Engineer: The target is a copper-binding protein from Erythrobacteraceae.
Target sequence: MTARSWLLAAAAAALPVSAAAHHGWISYDETQPVTLTGHLTSVEWSNPHATATMVWQGRQWDVILAPVSRMTARGLALQDINNRQTITITGYVRRDGTPEMRLERVRVGDRVVELR
Starting binder sequence: QSYIERGDFDYDEVEPFLEEIKKEYPEADRRAIRRAKRLNERIEARGGIRALPESNPEVRELRRLMRRLVRKRPERFAEYL

A model of the two together, with the target as the first chain:
Amino acid sequence: MTARSWLLAAAAAALPVSAAAHHGWISYDETQPVTLTGHLTSVEWSNPHATATMVWQGRQWDVILAPVSRMTARGLALQDINNRQTITITGYVRRDGTPEMRLERVRVGDRVVELR
Amino acid sequence: QSYIERGDFDYDEVEPFLEEIKKEYPEADRRAIRRAKRLNERIEARGGIRALPESNPEVRELRRLMRRLVRKRPERFAEYL
């Protein structure tokens, strides 16, 4: 997305708005899935999708999960991820190099929950 | 290829964008935006669009509403297409 984004260019708004740009899956490199084992921190359990952070390769990464109602309906609860539990996550990273990963799958113990 | 046309979109991620541009739509279409939100809430409570069959009536209606909204302002959905 142009950092000047079309919402800004519609501006009249002239602001350099980083509308935390609402990215569909096309913004992620789906040709290279990444699977990591570790824990999440700073879990935000809210709509439009839950978010968290993780340290990976010496950097802090933003981790994008799914809508709360979807995750709940599929059997992932906040309590599975918000207390430094070791979990396995699979997802894709931003094409543009932003340290942000969007998850398609979480494994908690023996349970695998699809998020996509 | 459009994520919307493939059905591979995440409605909750599009919703803030729809709220941002909704004033560009006539009132009837703004009602369609509100209806789409309610349908998505019911769909997500059942595991989301990818957990339901494509023949599900609420899934079909949500897709029809989204196609209607995209057709009215196709240039506004370029990053989702």
Every structure here, and every gain, loss or tie, is a computed estimate and not a measurement. First variant: if we introduced R50G and L52F, both in the loop after helix 3, should we expect the binder to improve?

Analyst: No, expect a large decline. In the starting model, the binder's Arg50 packs on the target's Arg116 despite their like charges, while Leu52 has no steady contact. With both mutations, the prediction no longer settles on a way of docking. Glycine has no side chain to replace arginine's reach, which may contribute, but the two changes came together and can't be separated. The starting design remains the working design.

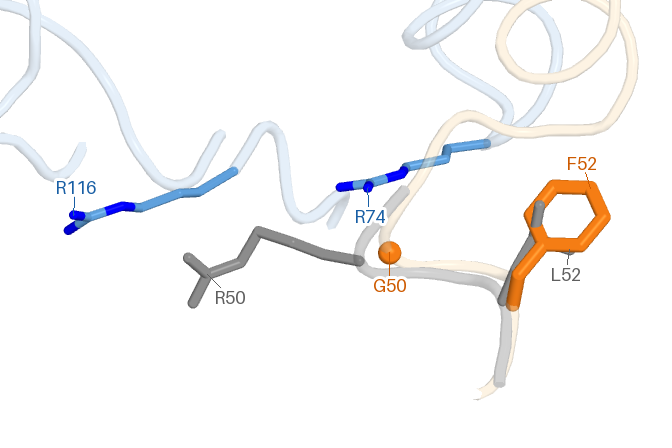
R50G and L52F on the binder, old side chains gray and new ones orange, near the target's Arg74 and Arg116 in blue. Here and below, any dashes link polar atoms that lie close in one sampled model; the text goes by what most predictions agree on, which may be fewer bonds.

Engineer: How does combining Y3N in helix 1, E44K in helix 3 and R50L in the loop change affinity for the target?

Analyst: It probably lowers it. In the working design, the binder's Tyr3 packs on the target's Ile26, and its Glu44 packs on Pro67 and forms a salt bridge with Arg70. In the variant, the binder adopts a different pose: Asn3 lies against the target's Arg70 and Arg116, Leu50 against Val68, and Lys44 has no steady contact. A likely factor is charge, since lysine can't pair with an arginine as glutamate does. The triple change leaves each share unknown, and none is kept.

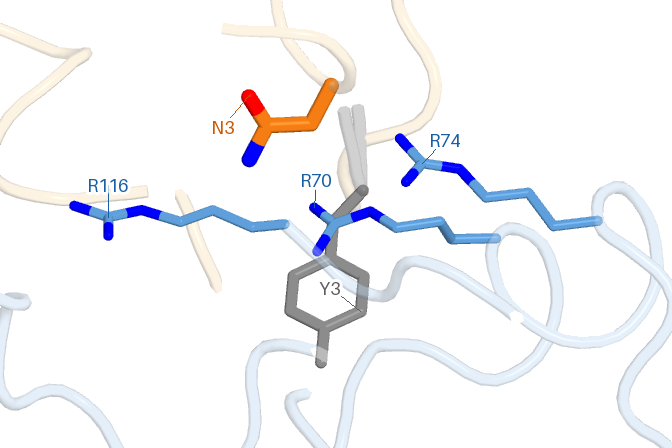
Y3N on the binder, with the target's Arg70, Arg74 and Arg116.

Engineer: Claim: the variant with E15A in helix 2 and R76S in helix 5 binds the target about as well as the working design. True or false?

Analyst: False; the variant is predicted to bind better. Neither position has a steady target contact before or after. The pose shifts, so that the binder's Glu13 packs on the target's Ile26, while its Asp12 gives up packing on Pro67. Those contacts don't clearly explain the gain, nor do they show which mutation matters. Both are carried forward, so the working design now has Ala15 and Ser76.

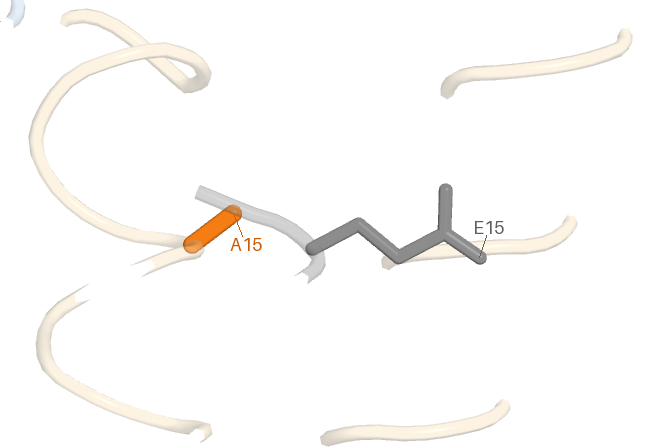
E15A on the binder, with no target residue close enough to be drawn.

Engineer: On that background, does combining E13Y in the loop before helix 2, A15D in helix 2 and A32D in helix 3 make the binder–target association less stable?

Analyst: No, the association is predicted to become much more stable. The binder's Glu13 had packed on the target's Gly24 and Ile26. Tyr13 instead packs on His22, His23, Pro48 and His49, with hydrogen bonds to His49 and to the backbone of His23. As the pose shifts, the binder's Asp10 forms a salt bridge with the target's Arg102, and Asp12 packs on Pro67 and pairs with Arg70. Glu44 loses some contact. Asp15 and Asp32 touch nothing steadily.

Tyrosine's aromatic ring and polar hydroxyl plausibly suit this histidine-rich patch, but three mutations arrived together, so this variant alone can't assign the credit. All three are carried forward.

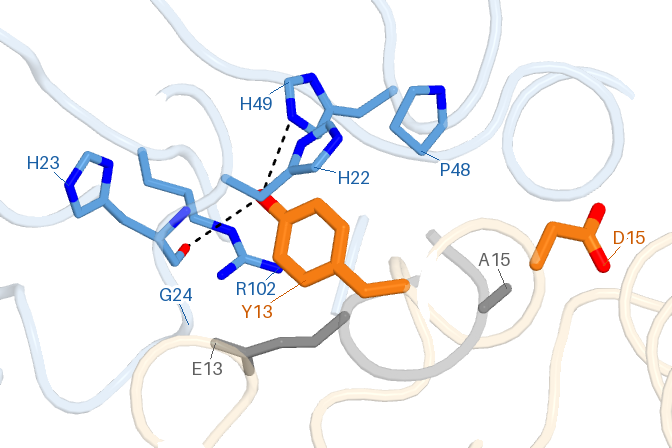
E13Y and A15D on the binder, with the target's His22, His23, Gly24, Pro48, His49 and Arg102.

Engineer: We are deciding which designs to keep, so should the D10G variant, changed in the loop before helix 2, bind the target worse than the working design?

Analyst: Yes, it is predicted to bind worse. The binder's Asp10 packs on the target's Gly24, hydrogen-bonds to the backbone of Trp25 and forms a salt bridge with Arg102. Gly10 keeps none of this. Tyr13 also loses its packing on Pro48 and its hydrogen bond to His49. New contacts from the binder's Asp12 and Glu44 don't appear to compensate. With only one mutation, the likely reason is the loss of a negative side chain facing an arginine. Asp10 stays.

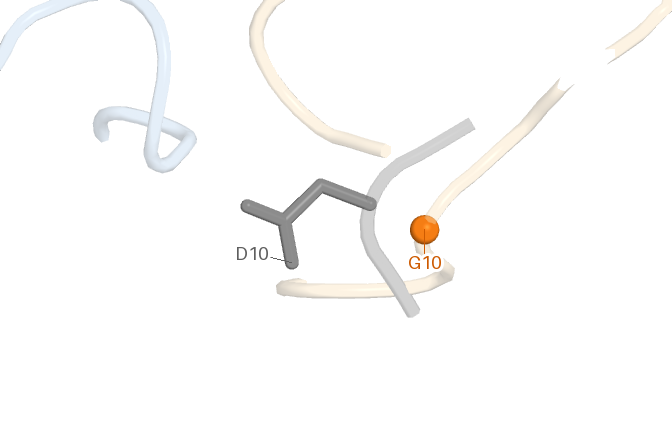
D10G on the binder, with no target residue close enough to be drawn.

Engineer: Would you expect Y13S in the loop together with P16D at helix 2 to destabilise the complex?

Analyst: Yes, the complex is likely to be strongly destabilised. The working design's Tyr13 covers the target's His22, His23, Pro48 and His49, and its Pro16 packs on His22 and Pro48. Ser13 makes only slight contact with Gly24, and Asp16 only grazes Pro48. The binder also shifts, losing Tyr80's packing on His22 and a backbone hydrogen bond between Glu79 and Gly24. Serine is probably too small to fill tyrosine's place, though P16D may share the blame. Neither mutation is kept.

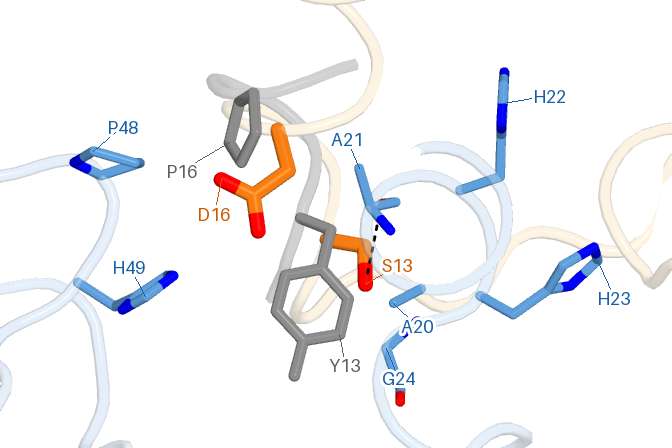
Y13S and P16D on the binder, with the target's Ala20, Ala21, His22, His23, Gly24, Pro48 and His49.

Engineer: If we introduced A45D, in helix 3, should we expect the binder to improve?

Analyst: No, expect no meaningful change. The binder's Ala45 lies at the edge of the interface, lightly touching the target's Ser69 and Ala73, and Asp45 does the same. Neither neighbour is charged, so the new negative charge probably has little to act on there. The working design keeps Ala45.

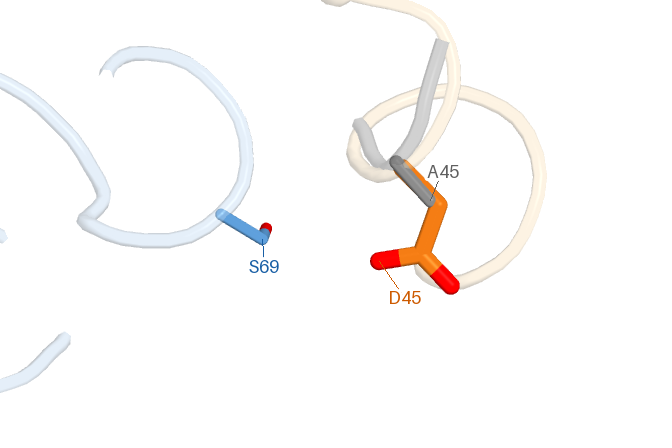
A45D on the binder, with the target's Ser69.

Engineer: How does Y13E alone change affinity for the target?

Analyst: It probably lowers it. Glu13 keeps a hydrogen bond to the target's His22 but loses Tyr13's broad packing on His22, His23, Pro48 and His49, along with its hydrogen bonds to His49 and the backbone of His23. Extra packing by the binder's Asp12 on Arg102 and Glu44 on Pro67 doesn't seem to make up for that. This single mutation favors tyrosine over glutamate here, plausibly because glutamate has no aromatic ring. Tyr13 stays.

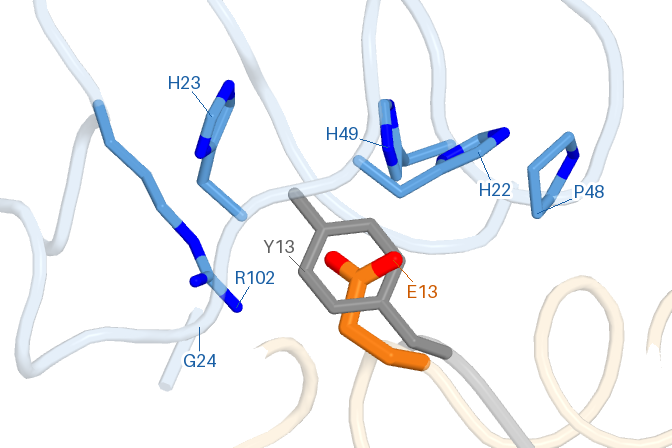
Y13E on the binder, with the target's His22, His23, Gly24, Pro48, His49 and Arg102.

Engineer: Claim: the E79P variant, changed in helix 5, and the working design bind the target about equally. True or false?

Analyst: False; the variant is predicted to bind better. The binder's Glu79 had shared a backbone-to-backbone hydrogen bond with the target's Gly24. Pro79 only skims His22, His23 and Gly24, while the binder's Leu81 takes over the backbone bond to Gly24. Two contacts disappear: Asp10's hydrogen bond to the backbone of Trp25 and Pro16's packing on His22. On balance, the contacts don't explain the gain, but it does belong to this one mutation. E79P is carried forward.

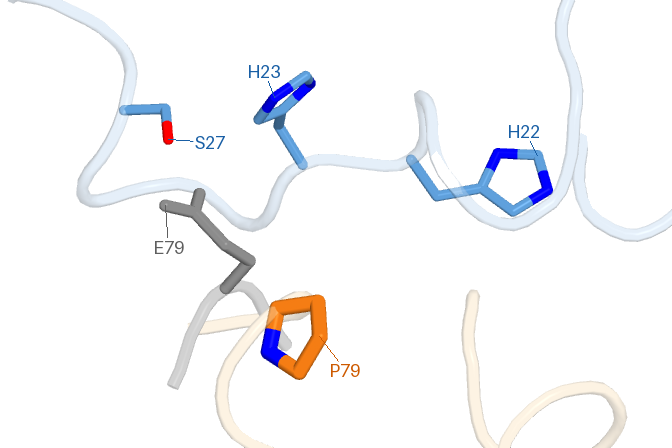
E79P on the binder, with the target's His22, His23 and Ser27.

Engineer: With Pro79 in place, does adding D12P in the loop and E44Q in helix 3 make the association less stable?

Analyst: Yes, the association is predicted to become much less stable. The binder's Asp12 packs on the target's Pro67 and forms salt bridges with Arg70 and Arg102; Glu44 packs on Pro67 and Arg70 and also pairs with Arg70. The variant has no dependable predicted pose. Both replacements are uncharged, so losing two acids that face arginines is a reasonable explanation, though their shares are unknown. Both acids stay.

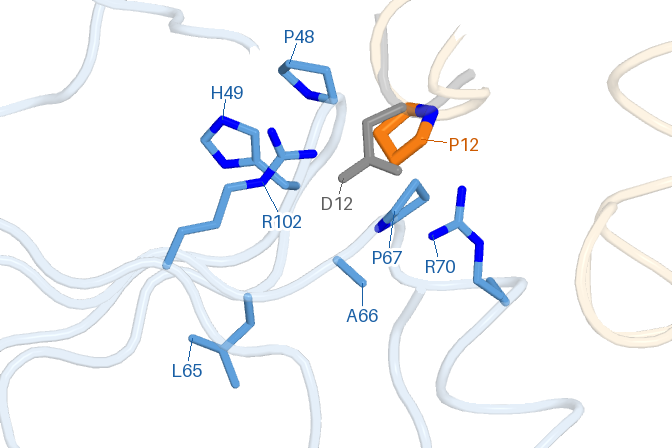
D12P on the binder, with the target's Pro48, His49, Leu65, Ala66, Pro67, Arg70 and Arg102.

Engineer: Should the variant with P16L in helix 2, A45L in helix 3 and G47Q in the following loop bind the target worse than the working design?

Analyst: Yes, much worse by prediction. The binder's Pro16 packs on the target's Pro48, and Gly47 makes a backbone hydrogen bond to Arg74. Leu16 instead brushes Ser18 and His22, Leu45 has no steady contact, and Gln47 only grazes Arg74. Gly48 picks up the bond to Arg74, but the shifted pose loses Arg50's packing on Arg116 and Leu81's backbone bond to Gly24. One possible factor is that glutamine is bulkier than glycine in a close-fitting loop. The three effects can't be separated, and none is kept.

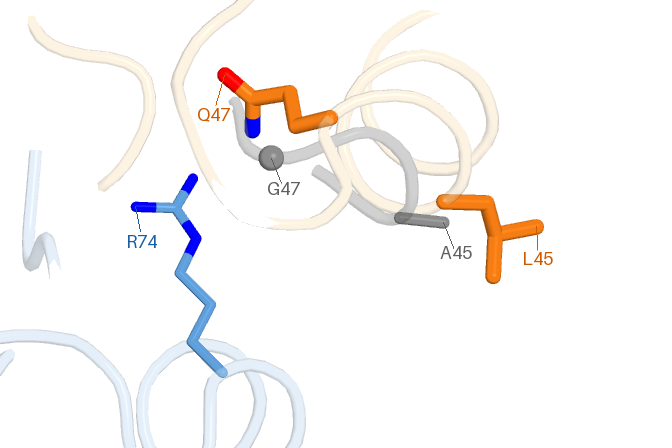
G47Q and A45L on the binder, with the target's Arg74.

Engineer: Would you expect D12H and Y13H in the loop, plus Y80T in helix 5, to destabilise the complex?

Analyst: Yes, strong destabilisation is likely. These positions supply the working design's salt bridges to the target's Arg70 and Arg102, its coverage of the His22–His23 and Pro48–His49 patch, and Tyr80's packing on His22. With all three changed, no reliable docked arrangement is predicted. Histidine lacks aspartate's negative charge, a likely part of the loss, but the variant can't rank the three. The working design is unchanged.

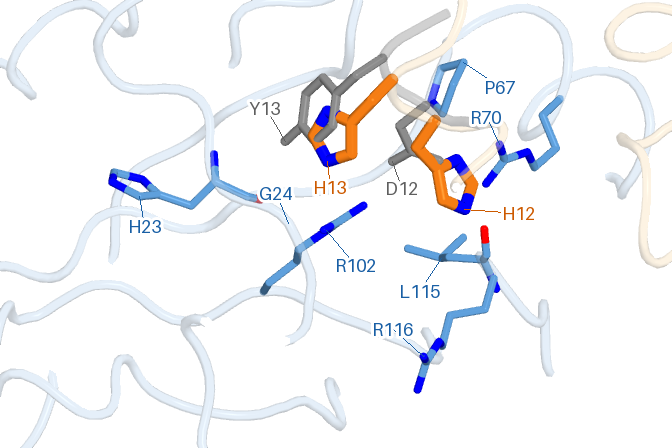
Y13H and D12H on the binder, with the target's His23, Gly24, Pro67, Arg70, Arg102, Leu115 and Arg116.

Engineer: If we introduced Y13L with P16Q, should we expect the binder to improve?

Analyst: No, expect a large decline. Leu13 only lightly touches the target's His22, His23 and Gly24, without Tyr13's hydrogen bonds. Gln16 actually packs on both His22 and Pro48, and the binder's Asp10 gains contacts with Gly24 and Trp25, but Leu81 loses its backbone bond to Gly24. Leucine is greasy but neither aromatic nor polar, which may be why it falls short. P16Q could also contribute. Neither is adopted.

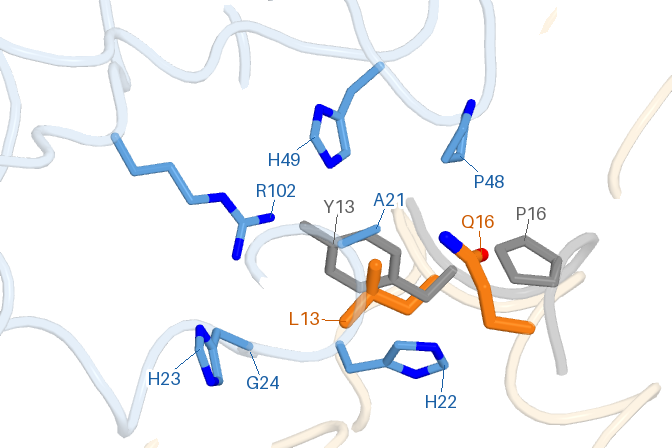
Y13L and P16Q on the binder, with the target's Ala21, His22, His23, Gly24, Pro48, His49 and Arg102.

Engineer: How does R46Q, in helix 3, change affinity for the target?

Analyst: It probably leaves it unchanged. The binder's Arg46 lightly touches the target's Ala73, and Gln46 does the same. Alanine offers no charge to pair with, so losing the positive charge probably costs little. Arg46 stays.

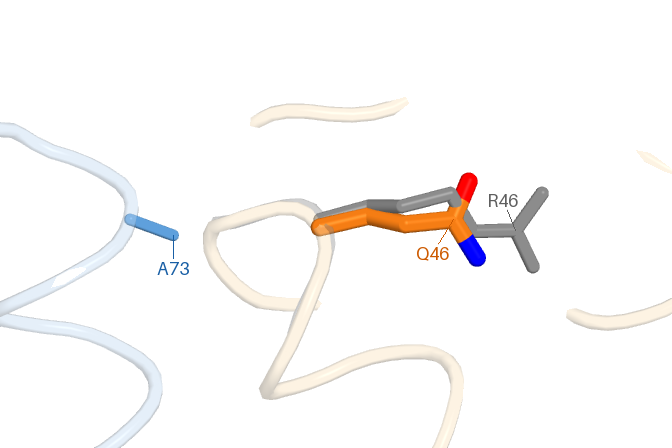
R46Q on the binder, with the target's Ala73.

Engineer: Claim: the variant with Y13M in the loop and L81M at the C-terminal end binds about as well as the working design. True or false?

Analyst: False; it is predicted to bind far worse. Met13 still packs on the target's His22 and His23 but loses Pro48, His49 and both hydrogen bonds. Met81 swaps the backbone bond to Gly24 for backbone bonds to Trp25 and Ile26, and packs on Ile26. Methionine's lack of an aromatic ring and hydroxyl is a plausible cost at position 13, though L81M may matter too. Tyr13 and Leu81 stay.

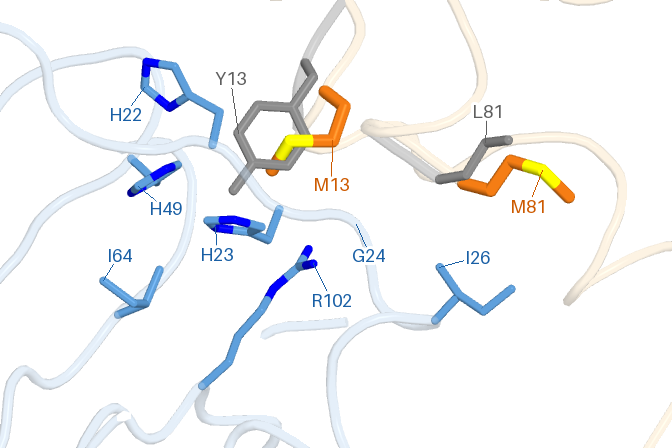
Y13M and L81M on the binder, with the target's His22, His23, Gly24, Ile26, His49, Ile64 and Arg102.

Engineer: Does D12N in the loop, together with L81H at the end of the chain, make the association less stable?

Analyst: Yes, it is predicted to become much less stable. Asn12 still packs on the target's Pro67 and hydrogen-bonds to Arg70 and to the backbone of Leu65, but the salt bridges to Arg70 and Arg102 are gone. His81 has no steady contact, so the backbone bond to Gly24 is lost as well. Asparagine is close to aspartate in size but neutral, so charge probably matters here, with L81H a possible partner in the loss. Neither mutation is kept.

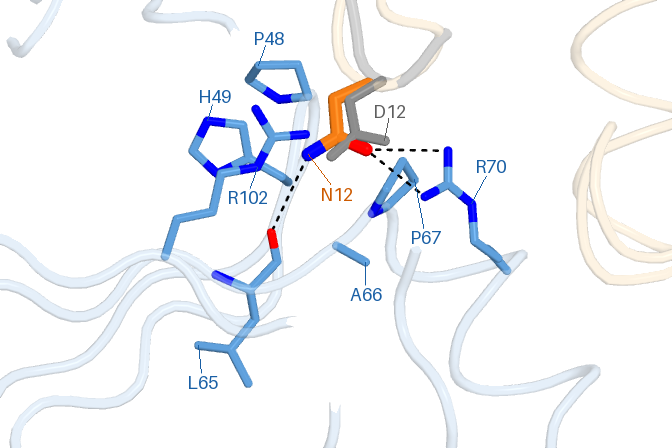
D12N on the binder, with the target's Pro48, His49, Leu65, Ala66, Pro67, Arg70 and Arg102.

Engineer: Should the variant with D10E and Y13W, both in the loop before helix 2, bind the target worse than the working design?

Analyst: Yes, much worse by prediction, even though many contacts survive. Glu10 keeps the salt bridge to the target's Arg102 and adds contacts with Gly24 and Trp25. Trp13 still packs on His22, His23, Pro48 and His49 and hydrogen-bonds to the backbone of His23, but it loses the hydrogen bond to His49. That one loss doesn't readily account for so large a drop, and the two mutations aren't separated. Asp10 and Tyr13 stay.

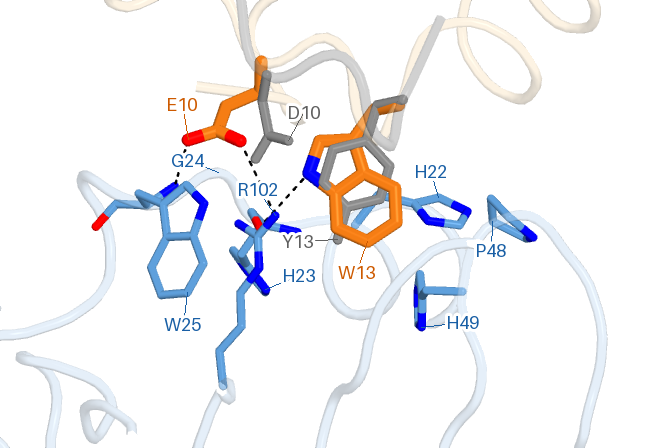
Y13W and D10E on the binder, with the target's His22, His23, Gly24, Trp25, Pro48, His49 and Arg102.

Engineer: Which design comes out best overall, and what does it carry?

Analyst: The working design after E79P, predicted to bind far better than the start. Relative to that start it carries E13Y, E15D, A32D, R76S and E79P.
Final binder sequence: QSYIERGDFDYDYVDPFLEEIKKEYPEADRRDIRRAKRLNERIEARGGIRALPESNPEVRELRRLMRRLVRKRPESFAPYL

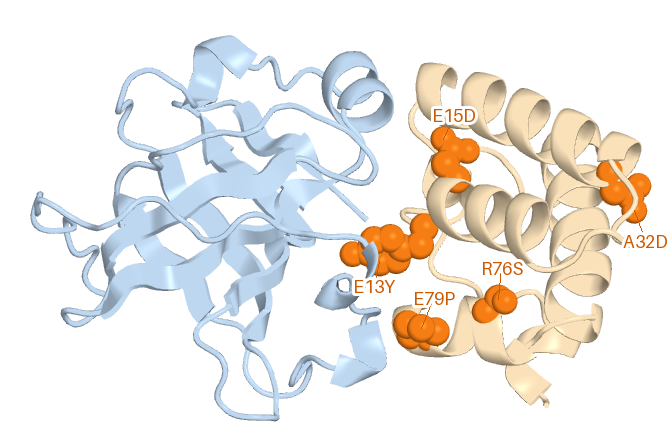
The whole final complex, target pale blue and binder pale orange, with the side chains that differ from the start as orange spheres.

Engineer: So what does this target want from a binder?

Analyst: The predictions favor tyrosine at binder position 13, against the target's His22, His23, Pro48 and His49. Serine, glutamate, histidine, leucine, methionine and tryptophan all fare worse there, though only glutamate was tested alone.

They also favor acids facing the target's arginines: Asp10 toward Arg102, Asp12 toward Arg70 and Arg102, and Glu44 toward Arg70. Removing Asp10's side chain is costly by itself. The evidence at 12 and 44 comes only from combinations, but every neutral or positive replacement there accompanies a decline.

More tentatively, keep Pro16, Gly47, Arg50, Tyr80 and Leu81, since changes there appear only in losing combinations. Arg50 is a caution against judging by charge alone: it sits beside the target's Arg116, yet no variant replacing it does better. Pro79 is favored on its own evidence, without a clear contact-based reason.

Positions 45 and 46 look tolerant, as A45D and R46Q change little. Asp15, Asp32 and Ser76 came in with gains but touch nothing steadily, so their individual value is unresolved. Above all, avoid stripping the acids from the arginine side or the tyrosine from the histidine patch.